Designing a minibinder against thiol peroxidase

The starting design is a 72-residue minibinder that rests against its target, thiol peroxidase, through a loop and three helices.

Target sequence: MTNVTFKGSPVTLRGAEVNEGDLAPDFSVLANDLSEVKMSDFEGKVRLISVVPSIDTGTCDKQTRRFNEEAAELDNVQILTISNDLPFAQKRWCAAAGIDNIQVVSDHRDLSFGESYGVVIDELRLLARSVFVIDSEGVVAYKQIVPEVSEHPDYEAALKHAKSLI

Starting design: GTIKLIVDGVEYEVDEGYGMYAQLLQIARAHLDEKKMKKFDELVDKLNEEFEEMSDEDMDEIRDQMIRILLS

The predicted pose of the binder on its target:
Amino acid sequence: MTNVTFKGSPVTLRGAEVNEGDLAPDFSVLANDLSEVKMSDFEGKVRLISVVPSIDTGTCDKQTRRFNEEAAELDNVQILTISNDLPFAQKRWCAAAGIDNIQVVSDHRDLSFGESYGVVIDELRLLARSVFVIDSEGVVAYKQIVPEVSEHPDYEAALKHAKSLI
Amino acid sequence: GTIKLIVDGVEYEVDEGYGMYAQLLQIARAHLDEKKMKKFDELVDKLNEEFEEMSDEDMDEIRDQMIRILLS
Repeated sequence: MTNVTFKGSPVTLRGAEVNEGDLAPDFSVLANDLSEVKMSDFEGKVRLISVVPSIDTGTCDKQTRRFNEEAAELDNVQILTISNDLPFAQKRWCAAAGIDNIQVVSDHRDLSFGESYGVVIDELRLLARSVFVIDSEGVVAYKQIVPEVSEHPDYEAALKHAKSLI
Repeated sequence: GTIKLIVDGVEYEVDEGYGMYAQLLQIARAHLDEKKMKKFDELVDKLNEEFEEMSDEDMDEIRDQMIRILLS
């Protein structure tokens, strides 16, 4: 059982369990322009999925900015940031923050990603902070669900795995 | 800042900011019947489709309507 806290209080994760070595589940999320984005759109690429509870919190801001900065050195890696924020809110945030190297997508409509990857915080119906790296053949190569939602993920481990796979 | 809401006897603390709308939507999904949820979804659609044409005051009005539906 994965133990996760939010501001020190235990929360319950909902959804299917995904482990390293598994085939990564598909998902359907929304881009800023409301178009559908699926995992299958990136077939053949290494994928780094940055998951945040809400994009405009301090830790989420830093997580998204860190991967946006690193994206320039990862030409063959598709980087996604996924949250339950509405597409309009994500678009406003990206514009204000100058995010232009990664794709920010919304899981708000169906929780397709959150349910498939087991990162829905049941009590909040937001996504637990996590990072997944998926190799070019669609296998999960790295998974971290951050034990305390307010804390940073291990950026170095995630980026090292992504770089090693390209 | 935070906004405190009590919906069907359940207390929520909602953080102000861009993430507020996601939190309101998830509260709506937990509590609203089909009719109210349709009204709430219309406001969500309006935000997603029309926000570039909205002033901050327009956005605040949508937020207030969302909250009214939750408390109705």

Binder residues Y21, V44, L47, F51 and M59 gather around a hydrophobic patch formed by the target's L86 and F88. Beside it, the binder's E52 and D56 form salt bridges with target K91 and R92. The binder loop carrying Y18 and G19 meets the target's own D56, while helix 1 runs past target N84, H108, R109, R125 and L126. Every structure and effect described here is a computed prediction, untested by experiment. Each trial alters the working design, meaning the best one so far.

1. What does E49L do in helix 2, where the binder's glutamate only grazes target L34? The modelled interaction stays about the same, and the change is not kept. The leucine does settle against L34, but helix 1 loses contacts with target H108, R109 and L126, which may cancel any gain.

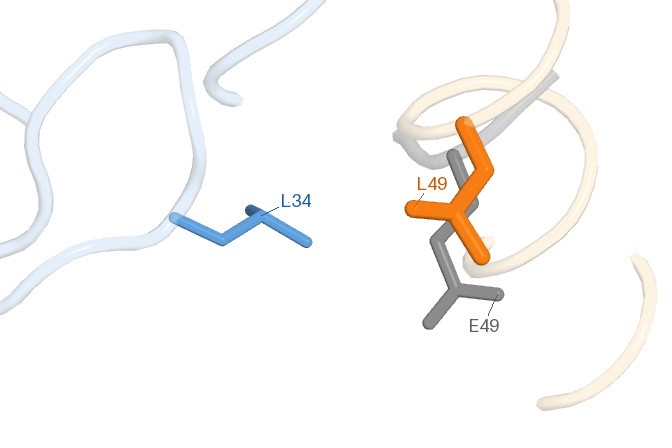
E49L beside target L34, with the old side chain gray, the new one orange and target residues blue. Throughout, dashed lines are the polar contacts of just the one model drawn; a bond that most other predictions lack is treated as absent in the text.

2. Binder F51, in helix 2, lies against target F88, K91 and R92, so how does the more polar ring of F51H fare? There is little difference in the modelled interaction, and F51 stays. Histidine still touches F88 and hydrogen-bonds to R92, suggesting a roughly even trade of packing for polar contact.

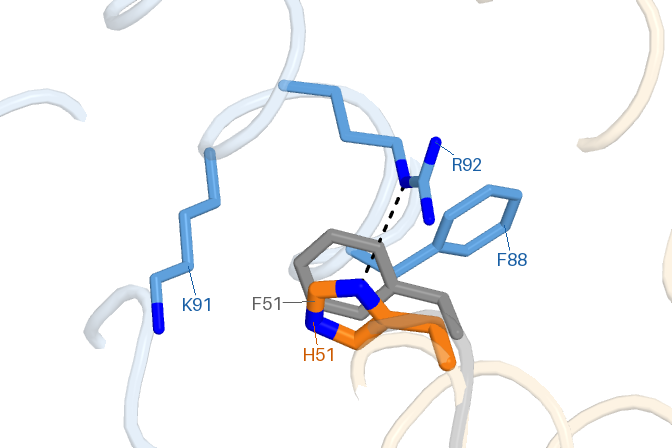
F51H with target F88, K91 and R92.

3. What follows from Y21F/V44L, given that Y21 in helix 1 covers target L86 and F88, and V44 in helix 2 also meets L86? The modelled interaction gets much weaker, and the pair is dropped. The binder can no longer be placed reliably, so its contacts offer no explanation, and this trial cannot separate the changes.

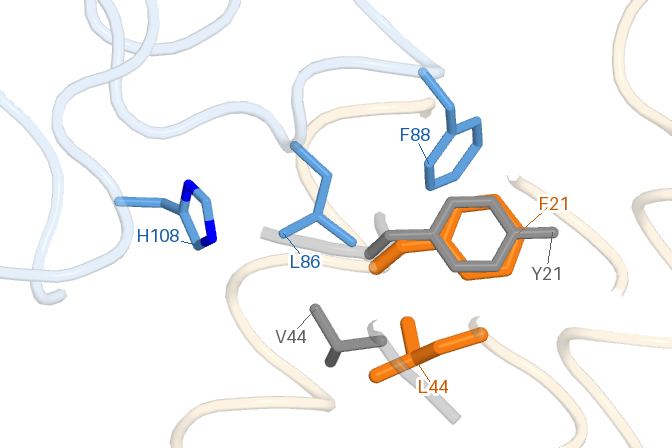
Y21F/V44L with target L86, F88 and H108.

4. How about Y21R/Q26S, which puts a charge in place of the ring over target L86 and F88 and shortens the helix 1 glutamine touching target R125? The result is a far weaker modelled interaction, and neither change is kept. The binding arrangement is uncertain. A charge on a hydrophobic patch could be costly, though the serine may contribute too.

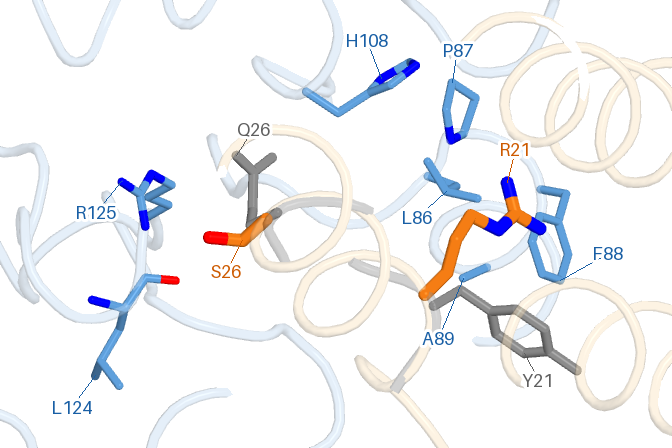
Y21R/Q26S laid onto the earlier design's pose, with target L86, P87, F88, A89, H108, L124 and R125.

5. What if Q26Y/V44F puts aromatic rings where the binder's glutamine meets target R125 and its valine meets target L86? This weakens the modelled interaction, so the working design stands. No dependable pose emerges, and crowding by either larger side chain is only a possibility.

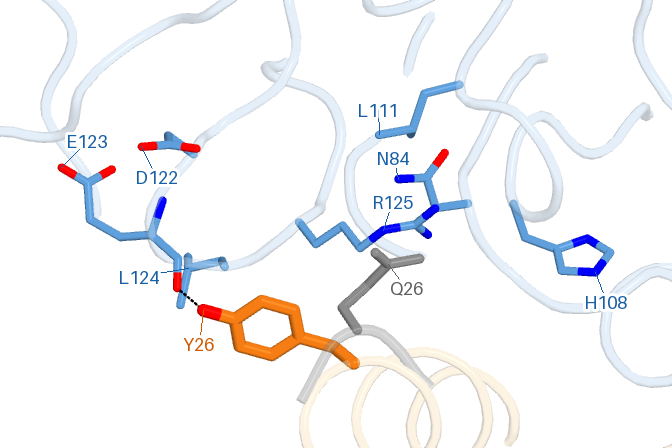
Q26Y among target N84, H108, L111, D122, E123, L124 and R125.

6. What comes of Y21W, which enlarges the binder ring lying on target L86 and F88? The modelled interaction holds roughly level, and the change is not adopted. Tryptophan covers the same residues, apparently doing the tyrosine's job. Elsewhere, binder Y18 shifts from target D56 and R92 toward target F6 and P53, and binder D15 pairs with target K7.

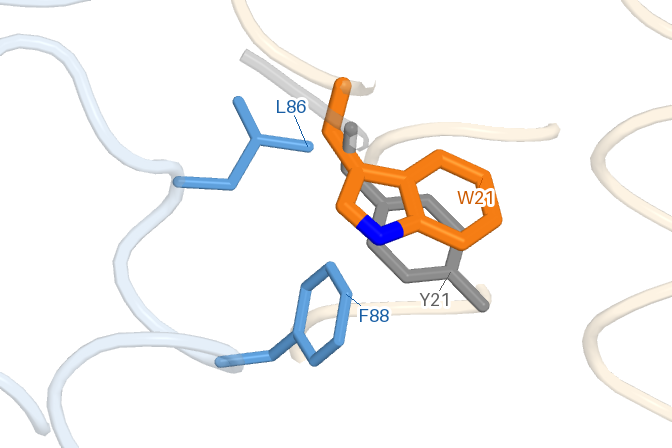
Y21W with target L86 and F88.

7. The binder's loop residue Y18 touches target D56, A89 and R92, and its E52 in helix 2 pairs with target K91, so what does Y18R/E52K do? The modelled interaction gets weaker, and both changes are discarded. There is no trustworthy structure to inspect, but new positive charges near target K91 and R92 could plausibly be repelled.

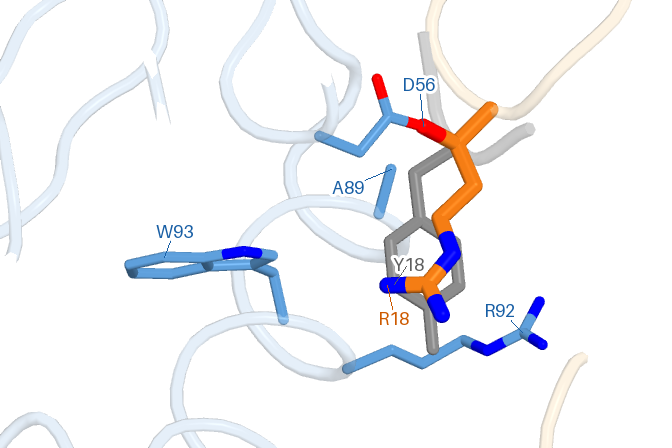
Y18R with target D56, A89, R92 and W93.

8. What happens when Y21S swaps the binder's ring over target L86 and F88 for a small polar side chain? The modelled interaction is essentially unchanged, and the working design stays as it is. Serine reaches only F88, while binder Q26 gains a hydrogen bond to the backbone of target L124, perhaps offsetting the lost packing.

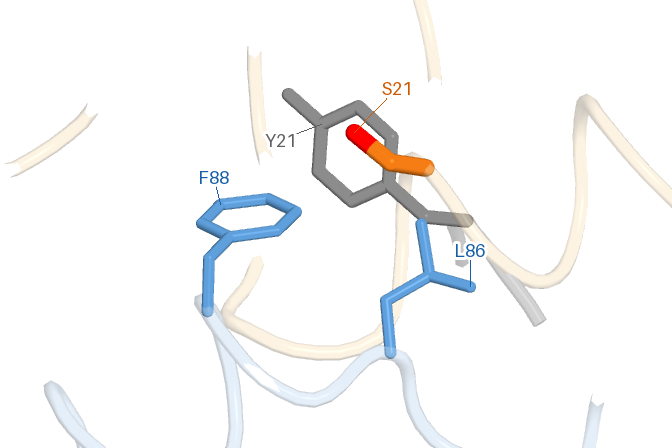
Y21S with target L86 and F88.

9. And Y21F alone, which removes just the hydroxyl from that tyrosine on target L86 and F88? A weaker modelled interaction results, and the change is set aside. The pose is too uncertain for contacts to explain why. Tyrosine, tryptophan and serine each carry an uncharged polar group that phenylalanine lacks, but none shows a hydrogen bond to the target here, so that link is speculative.

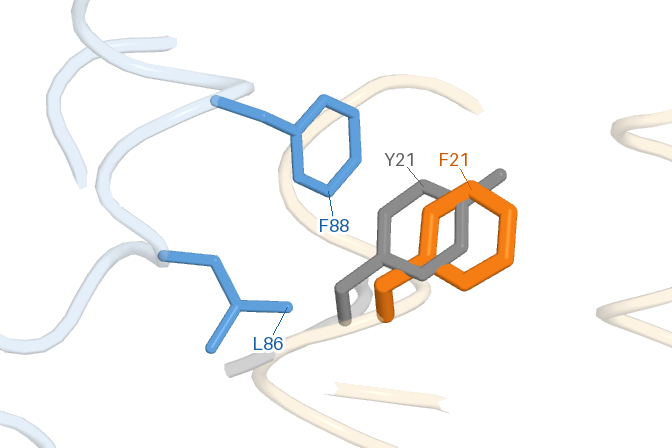
Y21F with target L86 and F88.

10. Binder A30, in helix 1, scarcely reaches target R125, so what does A30E bring? The modelled interaction gets stronger, and A30E enters the working design. The glutamate also only brushes R125, though attraction between opposite charges at a distance may help. Shifts elsewhere could matter too: binder Y12 meets R125, binder D15 pairs with target K7, and binder Y18 leaves target D56 and R92 for target F6.

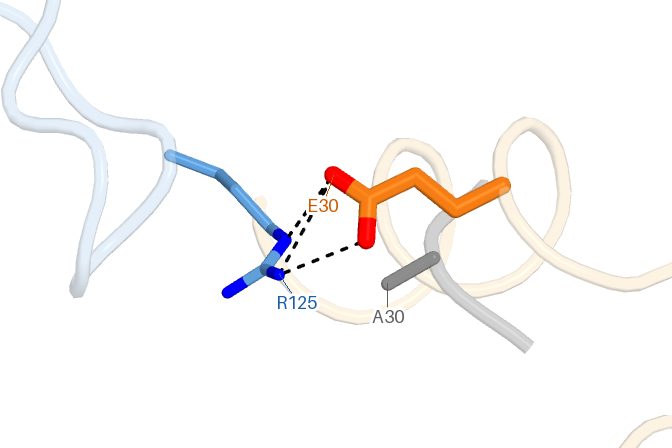
A30E beside target R125.

11. What is the effect of Q23R, at a helix 1 glutamine that rests on target L126? It makes the modelled interaction much weaker and is not kept. The arginine gives up L126 and only skims target L124, while binder Y12 and D15 lose their recent contacts and binder Y18 swings back toward target D56. A positive charge near target R125 may be hard to accommodate in this setting.

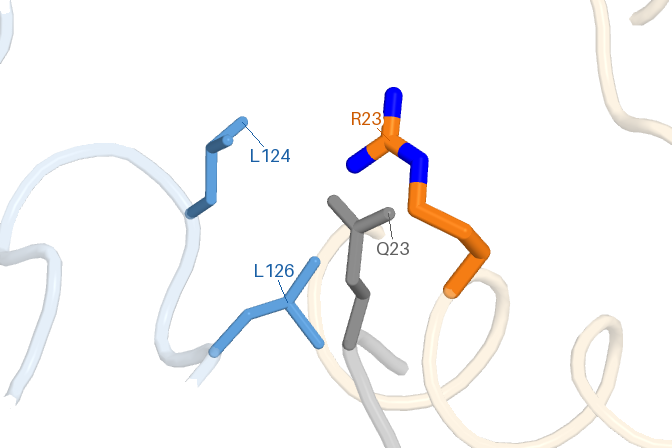
Q23R with target L124 and L126.

12. With E30 now in the binder and Y21 still on target L86 and F88, how does Y21W fare? This time the modelled interaction strengthens, and W21 joins E30 in the working design. Tryptophan touches the same residues, and binder D15 loses its salt bridge to target K7, so the contacts do not explain the gain. The value of a change can depend on the sequence around it.

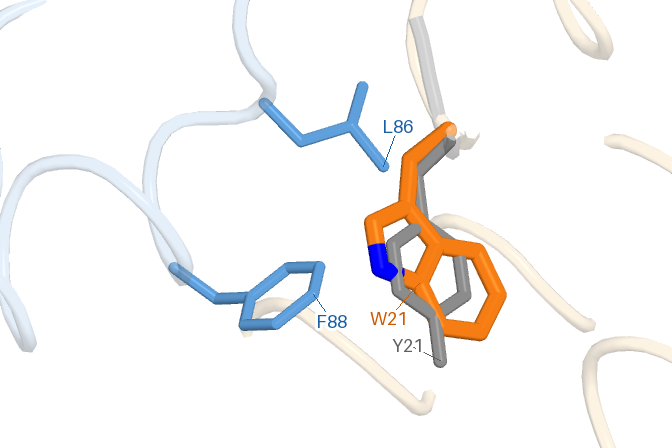
Y21W beside target L86 and F88.

13. What about A22S/N48D, where A22 in helix 1 touches target N84, and N48 in helix 2 sits against target L34 and P87 while hydrogen-bonding to the backbone of target F88? The modelled interaction weakens sharply, and the pair is rejected. Serine still meets N84, but aspartate retains only L34. Its side chain cannot donate a hydrogen bond as asparagine's does, a plausible cause, although neither change is tried alone.

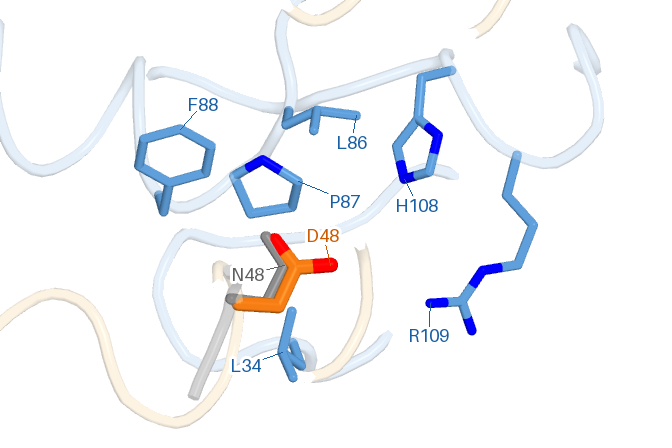
N48D among target L34, L86, P87, F88, H108 and R109.

14. In helix 1, Q26 now touches target L111 and R125 and hydrogen-bonds to the backbone of target H108, while R29 bonds to the target backbone at H108 and R109. Where does Q26K/R29E lead? To a much weaker modelled interaction, so neither change is carried forward. Lysine lies along target E123, L124 and R125, and glutamate forms a salt bridge with R125. The backbone hydrogen bonds are gone, and the new charge pair seemingly cannot make up for them.

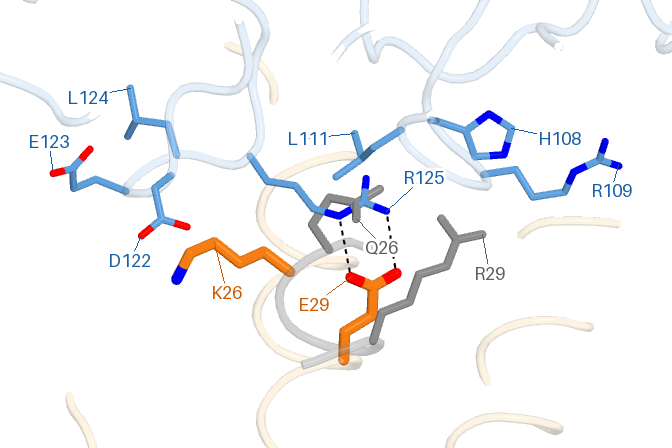
Q26K/R29E with target H108, R109, L111, D122, E123, L124 and R125.

15. How does the design respond to Y18G/E30S, with the binder's loop tyrosine now nestled among target F6, P53, T57 and L126, and its E30 at the fringe of target R14 and R125? The modelled interaction becomes weaker, so Y18 and E30 remain. Glycine makes only glancing contact with target S54, D56 and T57, while serine hydrogen-bonds to R125. Lost ring packing, a looser loop or the missing negative charge could each be responsible.

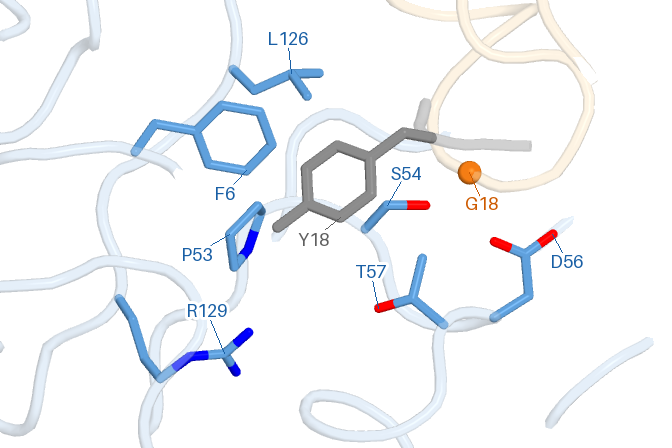
Y18G among target F6, P53, S54, D56, T57, L126 and R129.

16. What does R29Q do, replacing the binder arginine that bonds to the backbone of target H108 and R109 with a shorter, neutral side chain? The modelled interaction gets weaker, and R29 is retained. Glutamine hydrogen-bonds to target R125 instead. Like the glutamate tried here, it abandons the backbone site, which suggests that arginine's reach matters.

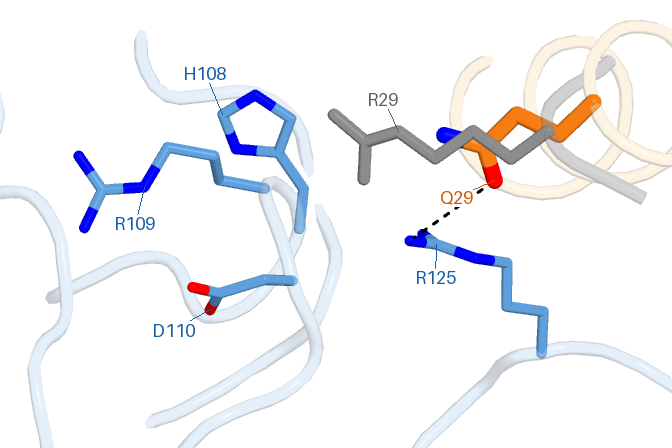
R29Q with target H108, R109, D110 and R125.

17. Binder Q23 now rests on target L124 and L126 and hydrogen-bonds to target R125, while binder Q26 contacts target H108, L111 and R125. What results from Q23R/Q26G? The modelled interaction grows stronger, and both changes are kept. Arginine lies against L124 and L126, and glycine hardly reaches R125. The backbone of binder G19 gains a hydrogen bond to target D56, while binder R29 loses its bond to H108 and sits against R125 despite their like charges. Glycine may make room for the arginine that fared poorly in trial 11, but W21 has also arrived since then, and Q26G is never tried alone.

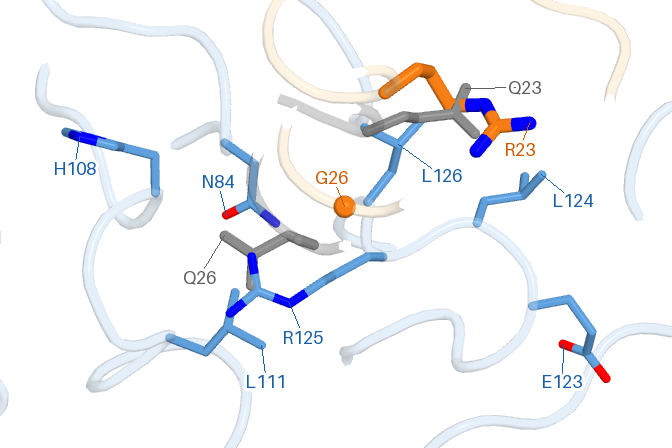
Q23R/Q26G with target N84, H108, L111, E123, L124, R125 and L126.

The best design overall carries Y21W/Q23R/Q26G/A30E. Its modelled interaction is much stronger than that of the starting design, and its interface is predicted with confidence.

Final design: GTIKLIVDGVEYEVDEGYGMWARLLGIAREHLDEKKMKKFDELVDKLNEEFEEMSDEDMDEIRDQMIRILLS

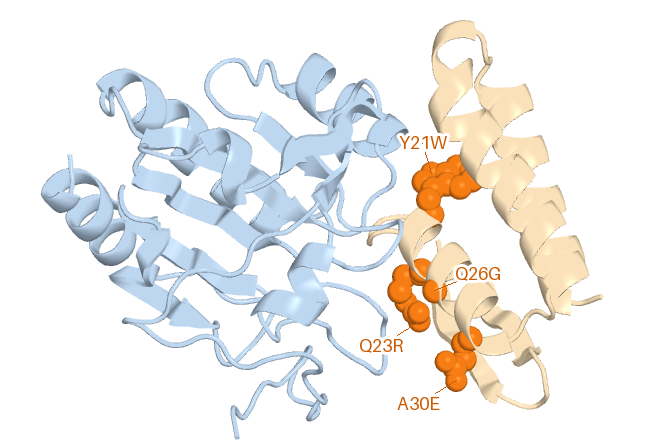
The whole final complex, with the target pale blue, the binder pale orange and the side chains that differ from the start as orange spheres.

Against this target, the predictions favor hydrophobic cover for L86 and F88, supplied by binder W21, V44, L47, F51 and M59. Tryptophan does best at position 21 once E30 is present, although in the starting design serine is tolerated and phenylalanine is unfavorable. Histidine can stand in at position 51. Around that core, the favored binder keeps hydrogen-bond donors aimed at the target backbone, N48 toward F88 and the long R29 toward R109. It also keeps an aromatic Y18 against target F6 and P53, and an acidic E52 beside target K91.

Along the target loop from L124 to L126, the predictions favor glutamate at binder position 30, and arginine at 23 in the company of G26 and W21. They argue against introducing that arginine without those partners, and against shortening binder R29. With less certainty, because these changes come only in pairs, they also discourage an acid at binder position 48, larger side chains at 44, removal of the ring at 18, and positive charges at 18, 21 or 52.